The target was a small heat shock protein (SHSP) domain-containing protein from Thermoprotei, although the sequence used may represent only one of its domains.

Target sequence: MEGLSPIYKWTKPLSYDMVYRGFNKARIVVFAEALDENNYKVVAREKDLLIYGYDELSNETYYLKIKLWFKIKKVEKVLKNGILTLNVKGKRFWIF

The starting design was a 64-residue minibinder: SSGWMSKKDLMELAMMIKRYVENLGSSEASRLRREVENRARELGVSPEELEEMIRAMREYLRAQ

Backbone model:
């Protein structure tokens, strides 16, 4: 991290909405005007979704952690017009 | 609409389904089923999707 010109900050949490269907599907809509195909990643581990991004123009780091109610099996992502849509699917997992 | 719901609504529906499944064979089953069906309809859950959720709950509880 040292040696880079940009200064990283945790000052810009991304806004999102999330809804569920059945016991094993979720749809998350992240409002992400600063992101493009080259400056973000989505990582899924167990019940956690992590969205990590960096905006070179503002020199800001974006980070969002979303806890699902089920173990994540599959994530489909589409970024369009500043909106990141995540369609998340799990096996038969309950929200307990 | 169309079966997508908040976390809170999913929790409430799931608990209603659990109660119904736990009482299959009791005198309360028909009433609990009706309550589940009414709530599912309010949330936009189709009868087919509701049956899938009930089956999943039965499988989950049996595997406990």
């Amino acid at each position: 991290m040292e040696g880079l010109s940009p200064i990283y900050k945790w000052t810009k949490p991304l806004s999102y909405d999330m809804v569920y269907r059945g016991f094993n599907k979720a749809r998350i809509v992240v409002f992400a005007e600063a992101l493009d195909e080259n400056n973000y990643k989505v990582v899924a581990r167990e019940k956690d979704l992590l969205i990590y991004g960096y905006d070179e123009l503002s020199n800001e780091t974006y980070y969002l952690k979303i806890k699902l109610w089920f173990k994540i099996k599959k994530v489909e992502k589409v970024l369009k017009n500043g909106i990141l849509t995540l369609n998340v699917k799990g096996k038969r997992f309950w929200i307990f | 609409s169309s079966g997508w719901m908040s976390k809170k609504d999913l929790m409430e529906l799931a608990m209603m389904i659990k109660r119904y499944v736990e009482n299959l064979g009791s005198s309360e089953a028909s009433r609990l089923r009706r309550e589940v069906e009414n709530r599912a309809r309010e949330l936009g859950v189709s009868p087919e999707e509701l049956e899938e959720m009930i089956r999943a709950m039965r499988e989950y509880l049996r595997a406990q």

The site comprised target strand residues D17 to R21 and N24 to R27, the G22–F23 loop between them, and the loop residues W69 and F93 to F96. All structures and binding effects described here were computed predictions, not laboratory measurements. Each variant carried two binder mutations and was compared with its parent, the best design up to that point.

## Variant 1: W4->Y/E49->F

Binder W4, in the N-terminal loop, lay against target V19 to R21 and K25 to R27, while E49, in helix 3, formed a salt bridge with target R21. Replacing both was predicted to impair binding severely. The variant could not be placed reliably, plausibly because it lost both a broad ring surface and a charge pair.

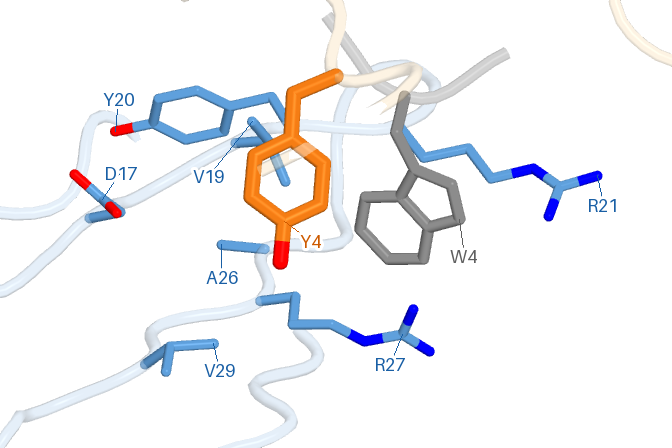
W4->Y, overlaid on the parent's pose near target V19, Y20, R21 and R27, with the old side chain gray, the new one orange and target residues blue. The close-ups each come from a single predicted structure, whose polar contacts are dashed; the text goes by what most predictions agree on, which may be fewer bonds.

## Variant 2: E49->Y/Y60->N

Here E49, the partner of target R21, changed along with Y60, which rested on target F96. The pair was expected to hurt binding greatly. Y49 contacted target R21 and G22, N60 met target W94, and binder M57 reached F96, but these contacts apparently could not replace a salt bridge and an aromatic ring.

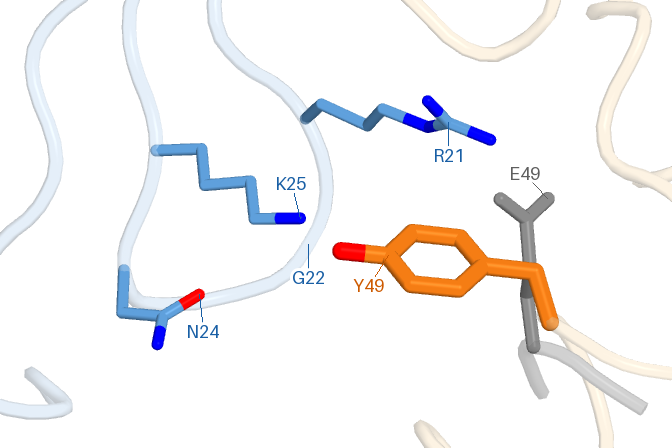
E49->Y beside target R21, G22, N24 and K25.

## Variant 3: M5->F/A14->P

The backbone of M5 was hydrogen-bonded to that of target Y20, and A14, in helix 1, touched target F23. Predicted binding was heavily impaired, and the binder's position became uncertain. Proline lacks an amide hydrogen and may have distorted the helix, although F5 could also have contributed.

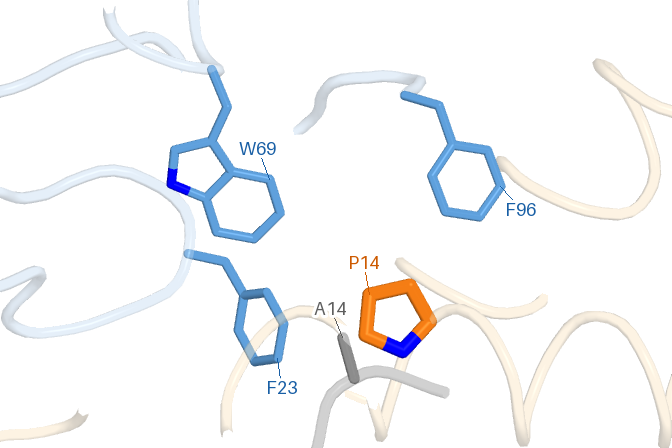
A14->P with target F23, W69 and F96.

## Variant 4: M53->N/E59->M

In helix 3, M53 covered target G22 and F23, whereas E59 only grazed target R92. These mutations were expected to hurt binding badly. No dependable complex emerged, perhaps because a short polar asparagine suited the exposed phenylalanine poorly.

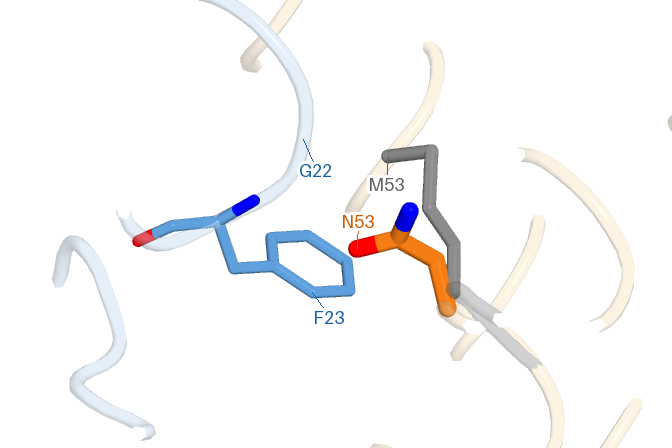
M53->N, overlaid on the parent's pose at target G22 and F23.

## Variant 5: L10->F/M53->L

L10, in helix 1, contacted target Y20 and F23, and M53 also met F23. Exchanging them for other nonpolar residues was predicted to impair binding sharply. The binding mode was left unresolved, suggesting that shape mattered around F23 as well as hydrophobicity.

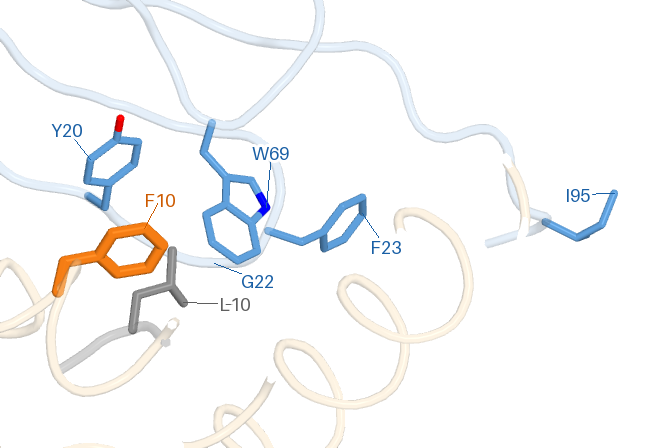
L10->F among target Y20, F23, W69 and I95.

## Variant 6: L10->E/E59->I

This variant altered L10, next to target Y20 and F23, and the peripheral E59, near target R92. It was expected to hurt binding considerably and gave no trustworthy pose. A carboxylate between aromatic rings would probably shed water without finding a compensating partner.

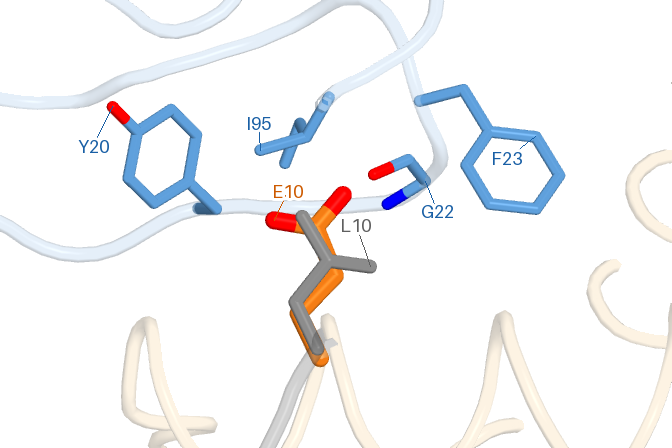
L10->E, overlaid on the parent's pose near target Y20, F23 and I95.

## Variant 7: W4->Y/Y60->F

Two aromatics were exchanged: W4, spanning the target strands around R21, and Y60, on target F96. Binding was predicted to be plainly impaired. The binder shifted, leaving Y4 only brushing target M18, while F60 met target F93 and F96. Binder K7, E49 and M57 gained contacts with target W94, G22 and F93, respectively, but M5, K7 and L10 all lost target Y20. The smaller ring at position 4 may have failed to hold the loop in place.

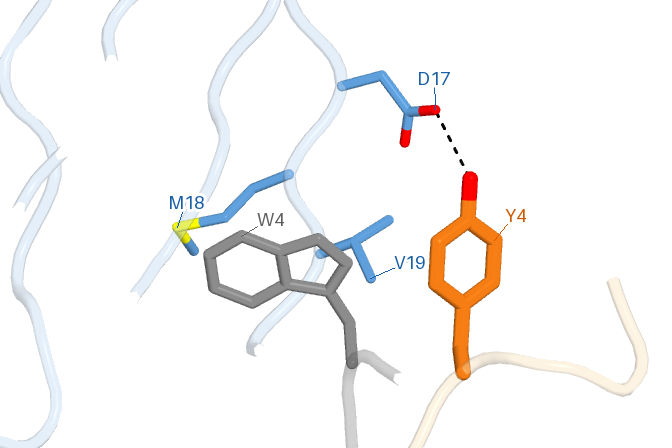
W4->Y near target D17, M18 and V19, with the parent overlaid on the new pose.

## Variant 8: K7->F/E49->Y

K7, in helix 1, lay along target Y20 and W69, and E49 paired with target R21. A large impairment of binding was predicted. F7 kept the lysine's partners, Y49 touched target R21 and G22, and binder S2 and Y60 gained contacts with target R21 and I95, respectively. The missing salt bridge, shared with variant 2, was a likely cause.

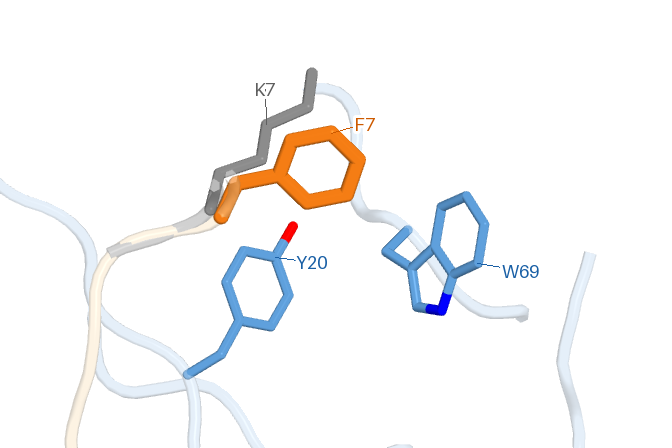
K7->F against target Y20 and W69.

## Variant 9: W4->L/E49->K

Both W4 and E49 contacted target R21, the former within a wide patch and the latter through its charge. Their replacement was expected to hurt binding severely, and no reliable arrangement was found. Leucine offered less surface than tryptophan, and lysine would tend to repel the arginine.

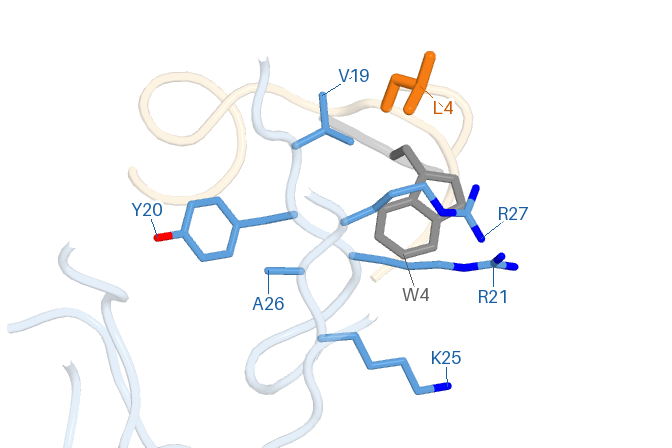
W4->L, overlaid on the parent's pose by target V19 to R21 and K25 to R27.

## Variant 10: M5->I/Y60->D

M5 made the backbone bond to target Y20, and Y60 leaned on target F96. This combination was predicted to impair binding greatly, with no well-defined complex. Aspartate was probably ill suited to the target's hydrophobic tail, though an effect of the branched I5 could not be excluded.

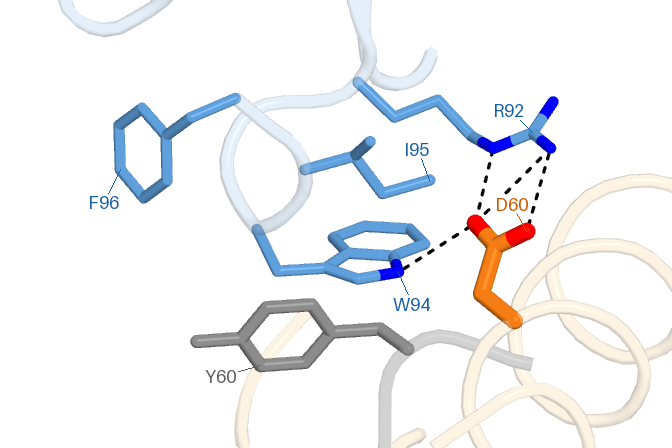
Y60->D near target R92, W94, I95 and F96.

## Variant 11: L10->N/E49->S

Small polar residues replaced L10, on target Y20 and F23, and E49, opposite target R21. The change was expected to hurt binding a great deal. The binder had no credible placement, consistent with losing hydrophobic and electrostatic support together.

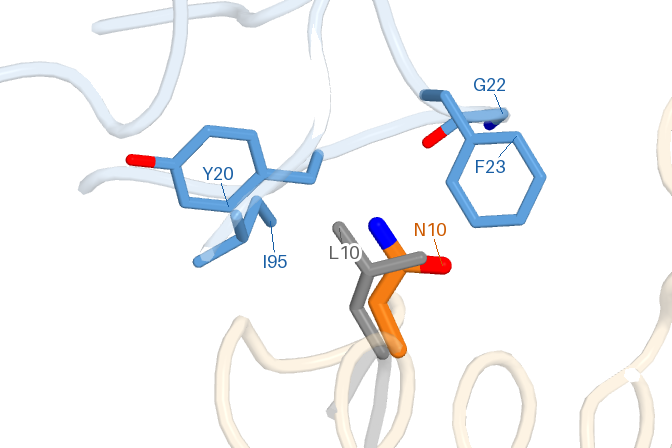
L10->N, overlaid on the parent's pose near target Y20, G22 and F23.

## Variant 12: S2->D/S6->R

In the N-terminal loop, S2 skimmed target R21 and S6 had no persistent target contact. These mutations were predicted to improve binding clearly, and both were carried into the new parent. R6 formed a salt bridge with target D17, hydrogen-bonded to the backbone of target M18 and lay against V19, while binder M57 gained target F96. D2 remained marginal, so the long, positive arginine was the likelier contributor, though it was not tested alone.

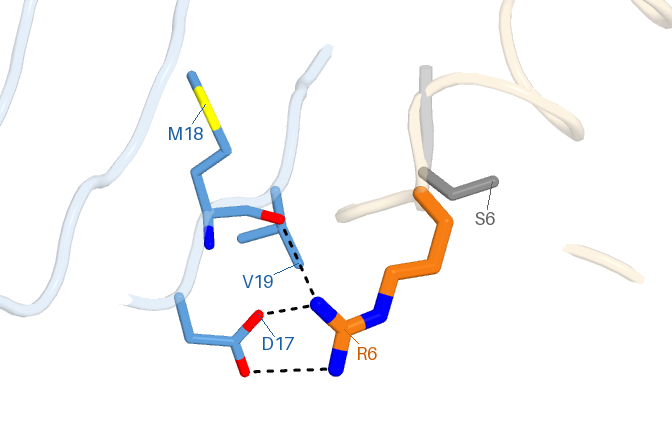
S6->R alongside target D17, M18 and V19.

## Variant 13: W4->V/E59->L

In the new parent, W4 still spanned the target strands and E59 touched target F93. Mutating them was expected to hurt binding markedly. The pose became indeterminate, presumably because valine could cover little of the tryptophan's footprint.

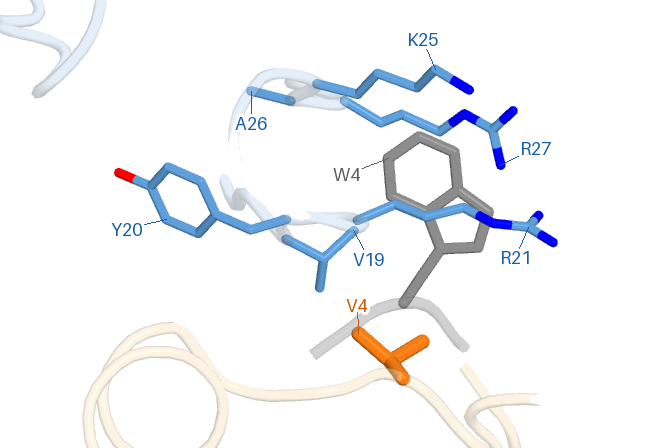
W4->V, overlaid on the parent's pose by target V19, R21 and R27.

## Variant 14: A14->P/I17->L

Within helix 1, A14 contacted target F23 and F96, and I17 just reached F23. The prediction was a severe impairment of binding, without a settled pose. As in variant 3, proline may have disrupted the helix facing these rings.

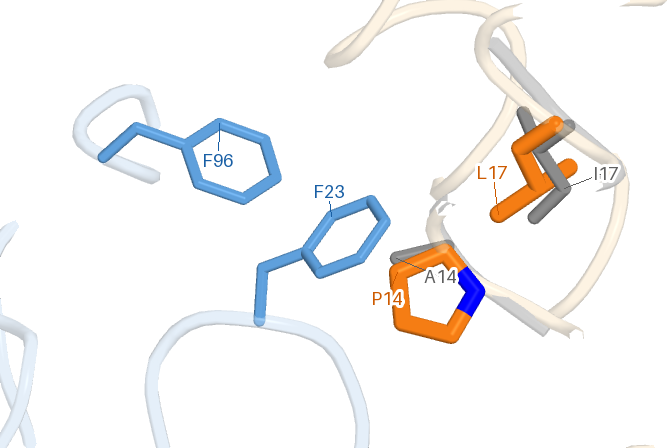
A14->P/I17->L, overlaid on the parent's pose at target F23 and F96.

## Variant 15: D2->Y/L10->F

D2 lay at the fringe of target R21, and L10 sat among target Y20, F23 and W69. This pair was expected to hurt binding strongly. Both new residues kept their predecessors' partners, but binder R6 lost its contacts with target M18 and V19. The bulkier F10 may have nudged the loop away, or the loss of charge at position 2 may have mattered.

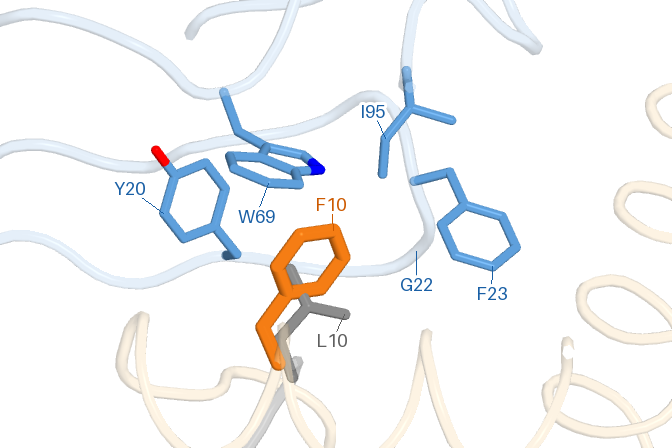
L10->F with target Y20, F23 and W69.

## Variant 16: L10->A/M53->I

L10 and M53 both bordered target F23, with L10 also meeting Y20 and W69, and M53 meeting G22. Binding was predicted to be greatly impaired, and the complex was poorly determined. Alanine probably left a gap, and the branched isoleucine may have fitted less well than flexible methionine.

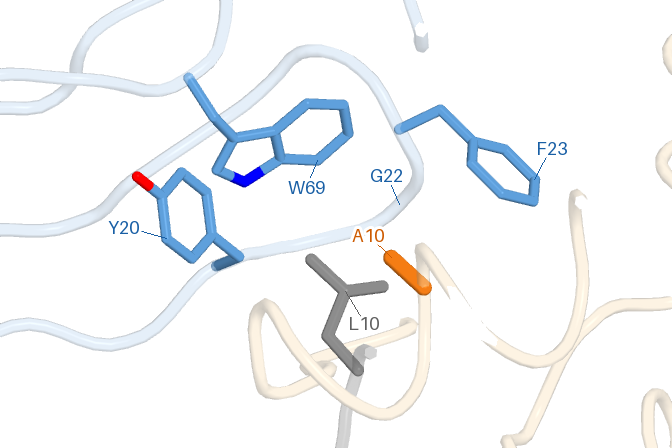
L10->A facing target Y20, G22, F23 and W69.

## Variant 17: S30->E/A56->M

S30, in helix 2, made no lasting target contact, while A56, in helix 3, touched target F23. The variant was expected to help binding appreciably and became the parent, with both mutations retained. M56 bridged target F23 and F93, and binder M11 gained target F96. The longer nonpolar chain probably filled space between the rings, although E30, still away from the target, might have contributed indirectly.

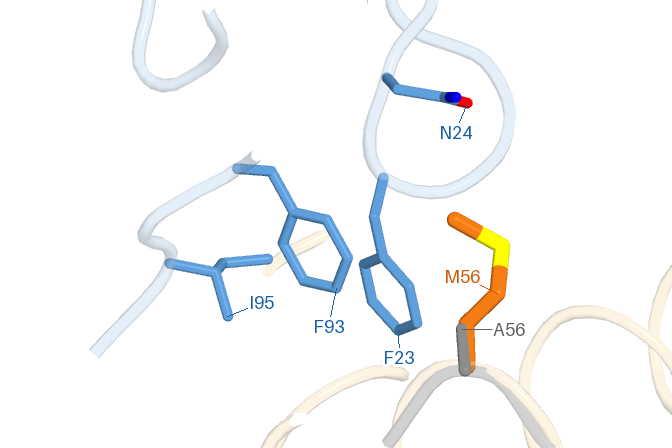
A56->M near target F23, N24, F93 and I95.

## Variant 18: I17->D/E49->K

Binder I17 lightly touched target F23, and E49 both lay against target R21 and paired with its charge. Substituting them was predicted to impair binding drastically. No convincing pose remained, in keeping with repulsion between K49 and R21, possibly compounded by a new charge in helix 1 near F23.

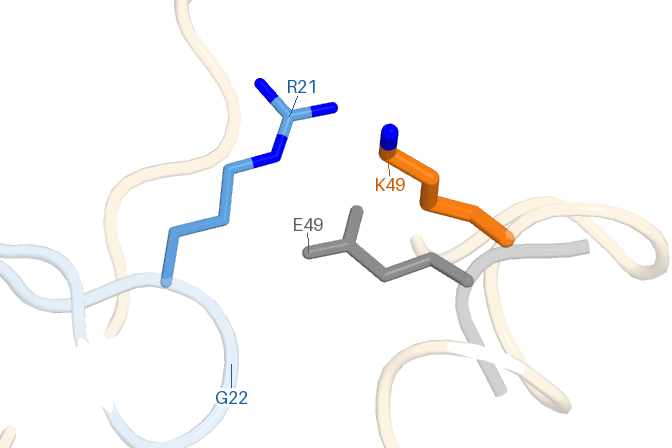
E49->K, overlaid on the parent's pose at target R21 and G22.

## Variant 19: R6->I/K7->W

R6 engaged target D17 and V19, and K7 lay on target Y20 and W69. These mutations were expected to hurt binding substantially. I6 lost the salt bridge and scarcely reached V19, W7 kept only Y20, and binder M11 lost target I95. Added hydrophobicity apparently could not make up for the long, charged side chains.

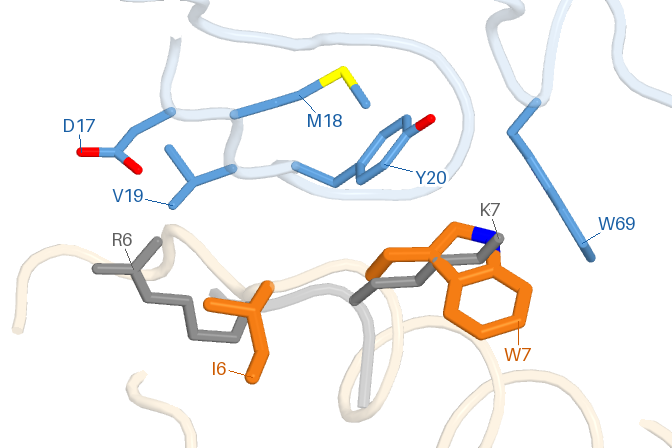
R6->I/K7->W with target D17, V19, Y20 and W69.

## The final design and the target's preferences

The best design overall was variant 17, which carried S2->D/S6->R/S30->E/A56->M. It was predicted to bind far better than the starting design, with a confidently modelled interface.

Final sequence: SDGWMRKKDLMELAMMIKRYVENLGSSEAERLRREVENRARELGVSPEELEEMIRMMREYLRAQ

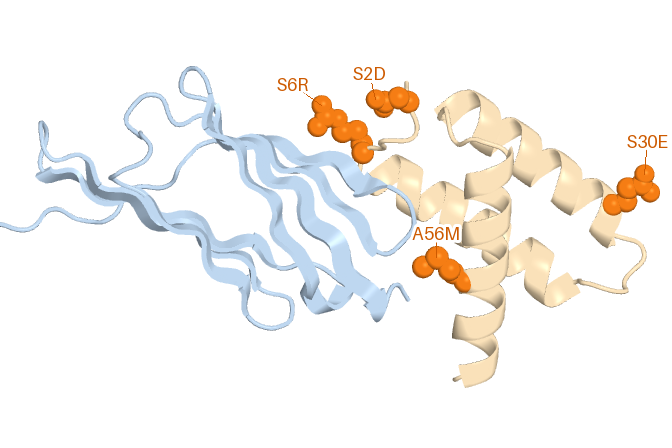
The final complex, with the target pale blue, the binder pale orange and side chains differing from the start as orange spheres.

Because mutations came in pairs, preferences at single positions remained inferences. Along the target strands, the predictions favored a broad tryptophan at binder position 4, a backbone hydrogen bond from position 5 to target Y20, and complementary charges: R6 for target D17 and E49 for target R21. Binder K7 supplied a long chain across target Y20 and W69.

Around target F23, they favored well-fitted nonpolar side chains, namely leucine at binder position 10, alanine at 14 and methionines at 53, 56 and 57. Binder Y60 covered target F93 to F96 and hydrogen-bonded to the I95 backbone, with binder M11, M15 and K18 also meeting F96.

The predictions argued against shrinking W4, removing either salt bridge, placing proline in helix 1, or putting short polar residues at positions 10, 53 or 60. Extra bulk at positions 7 and 10 also accompanied poorer predicted binding. The favored designs kept the existing core and lengthened small residues at its edge, where a matching charge or a nonpolar surface lay within reach.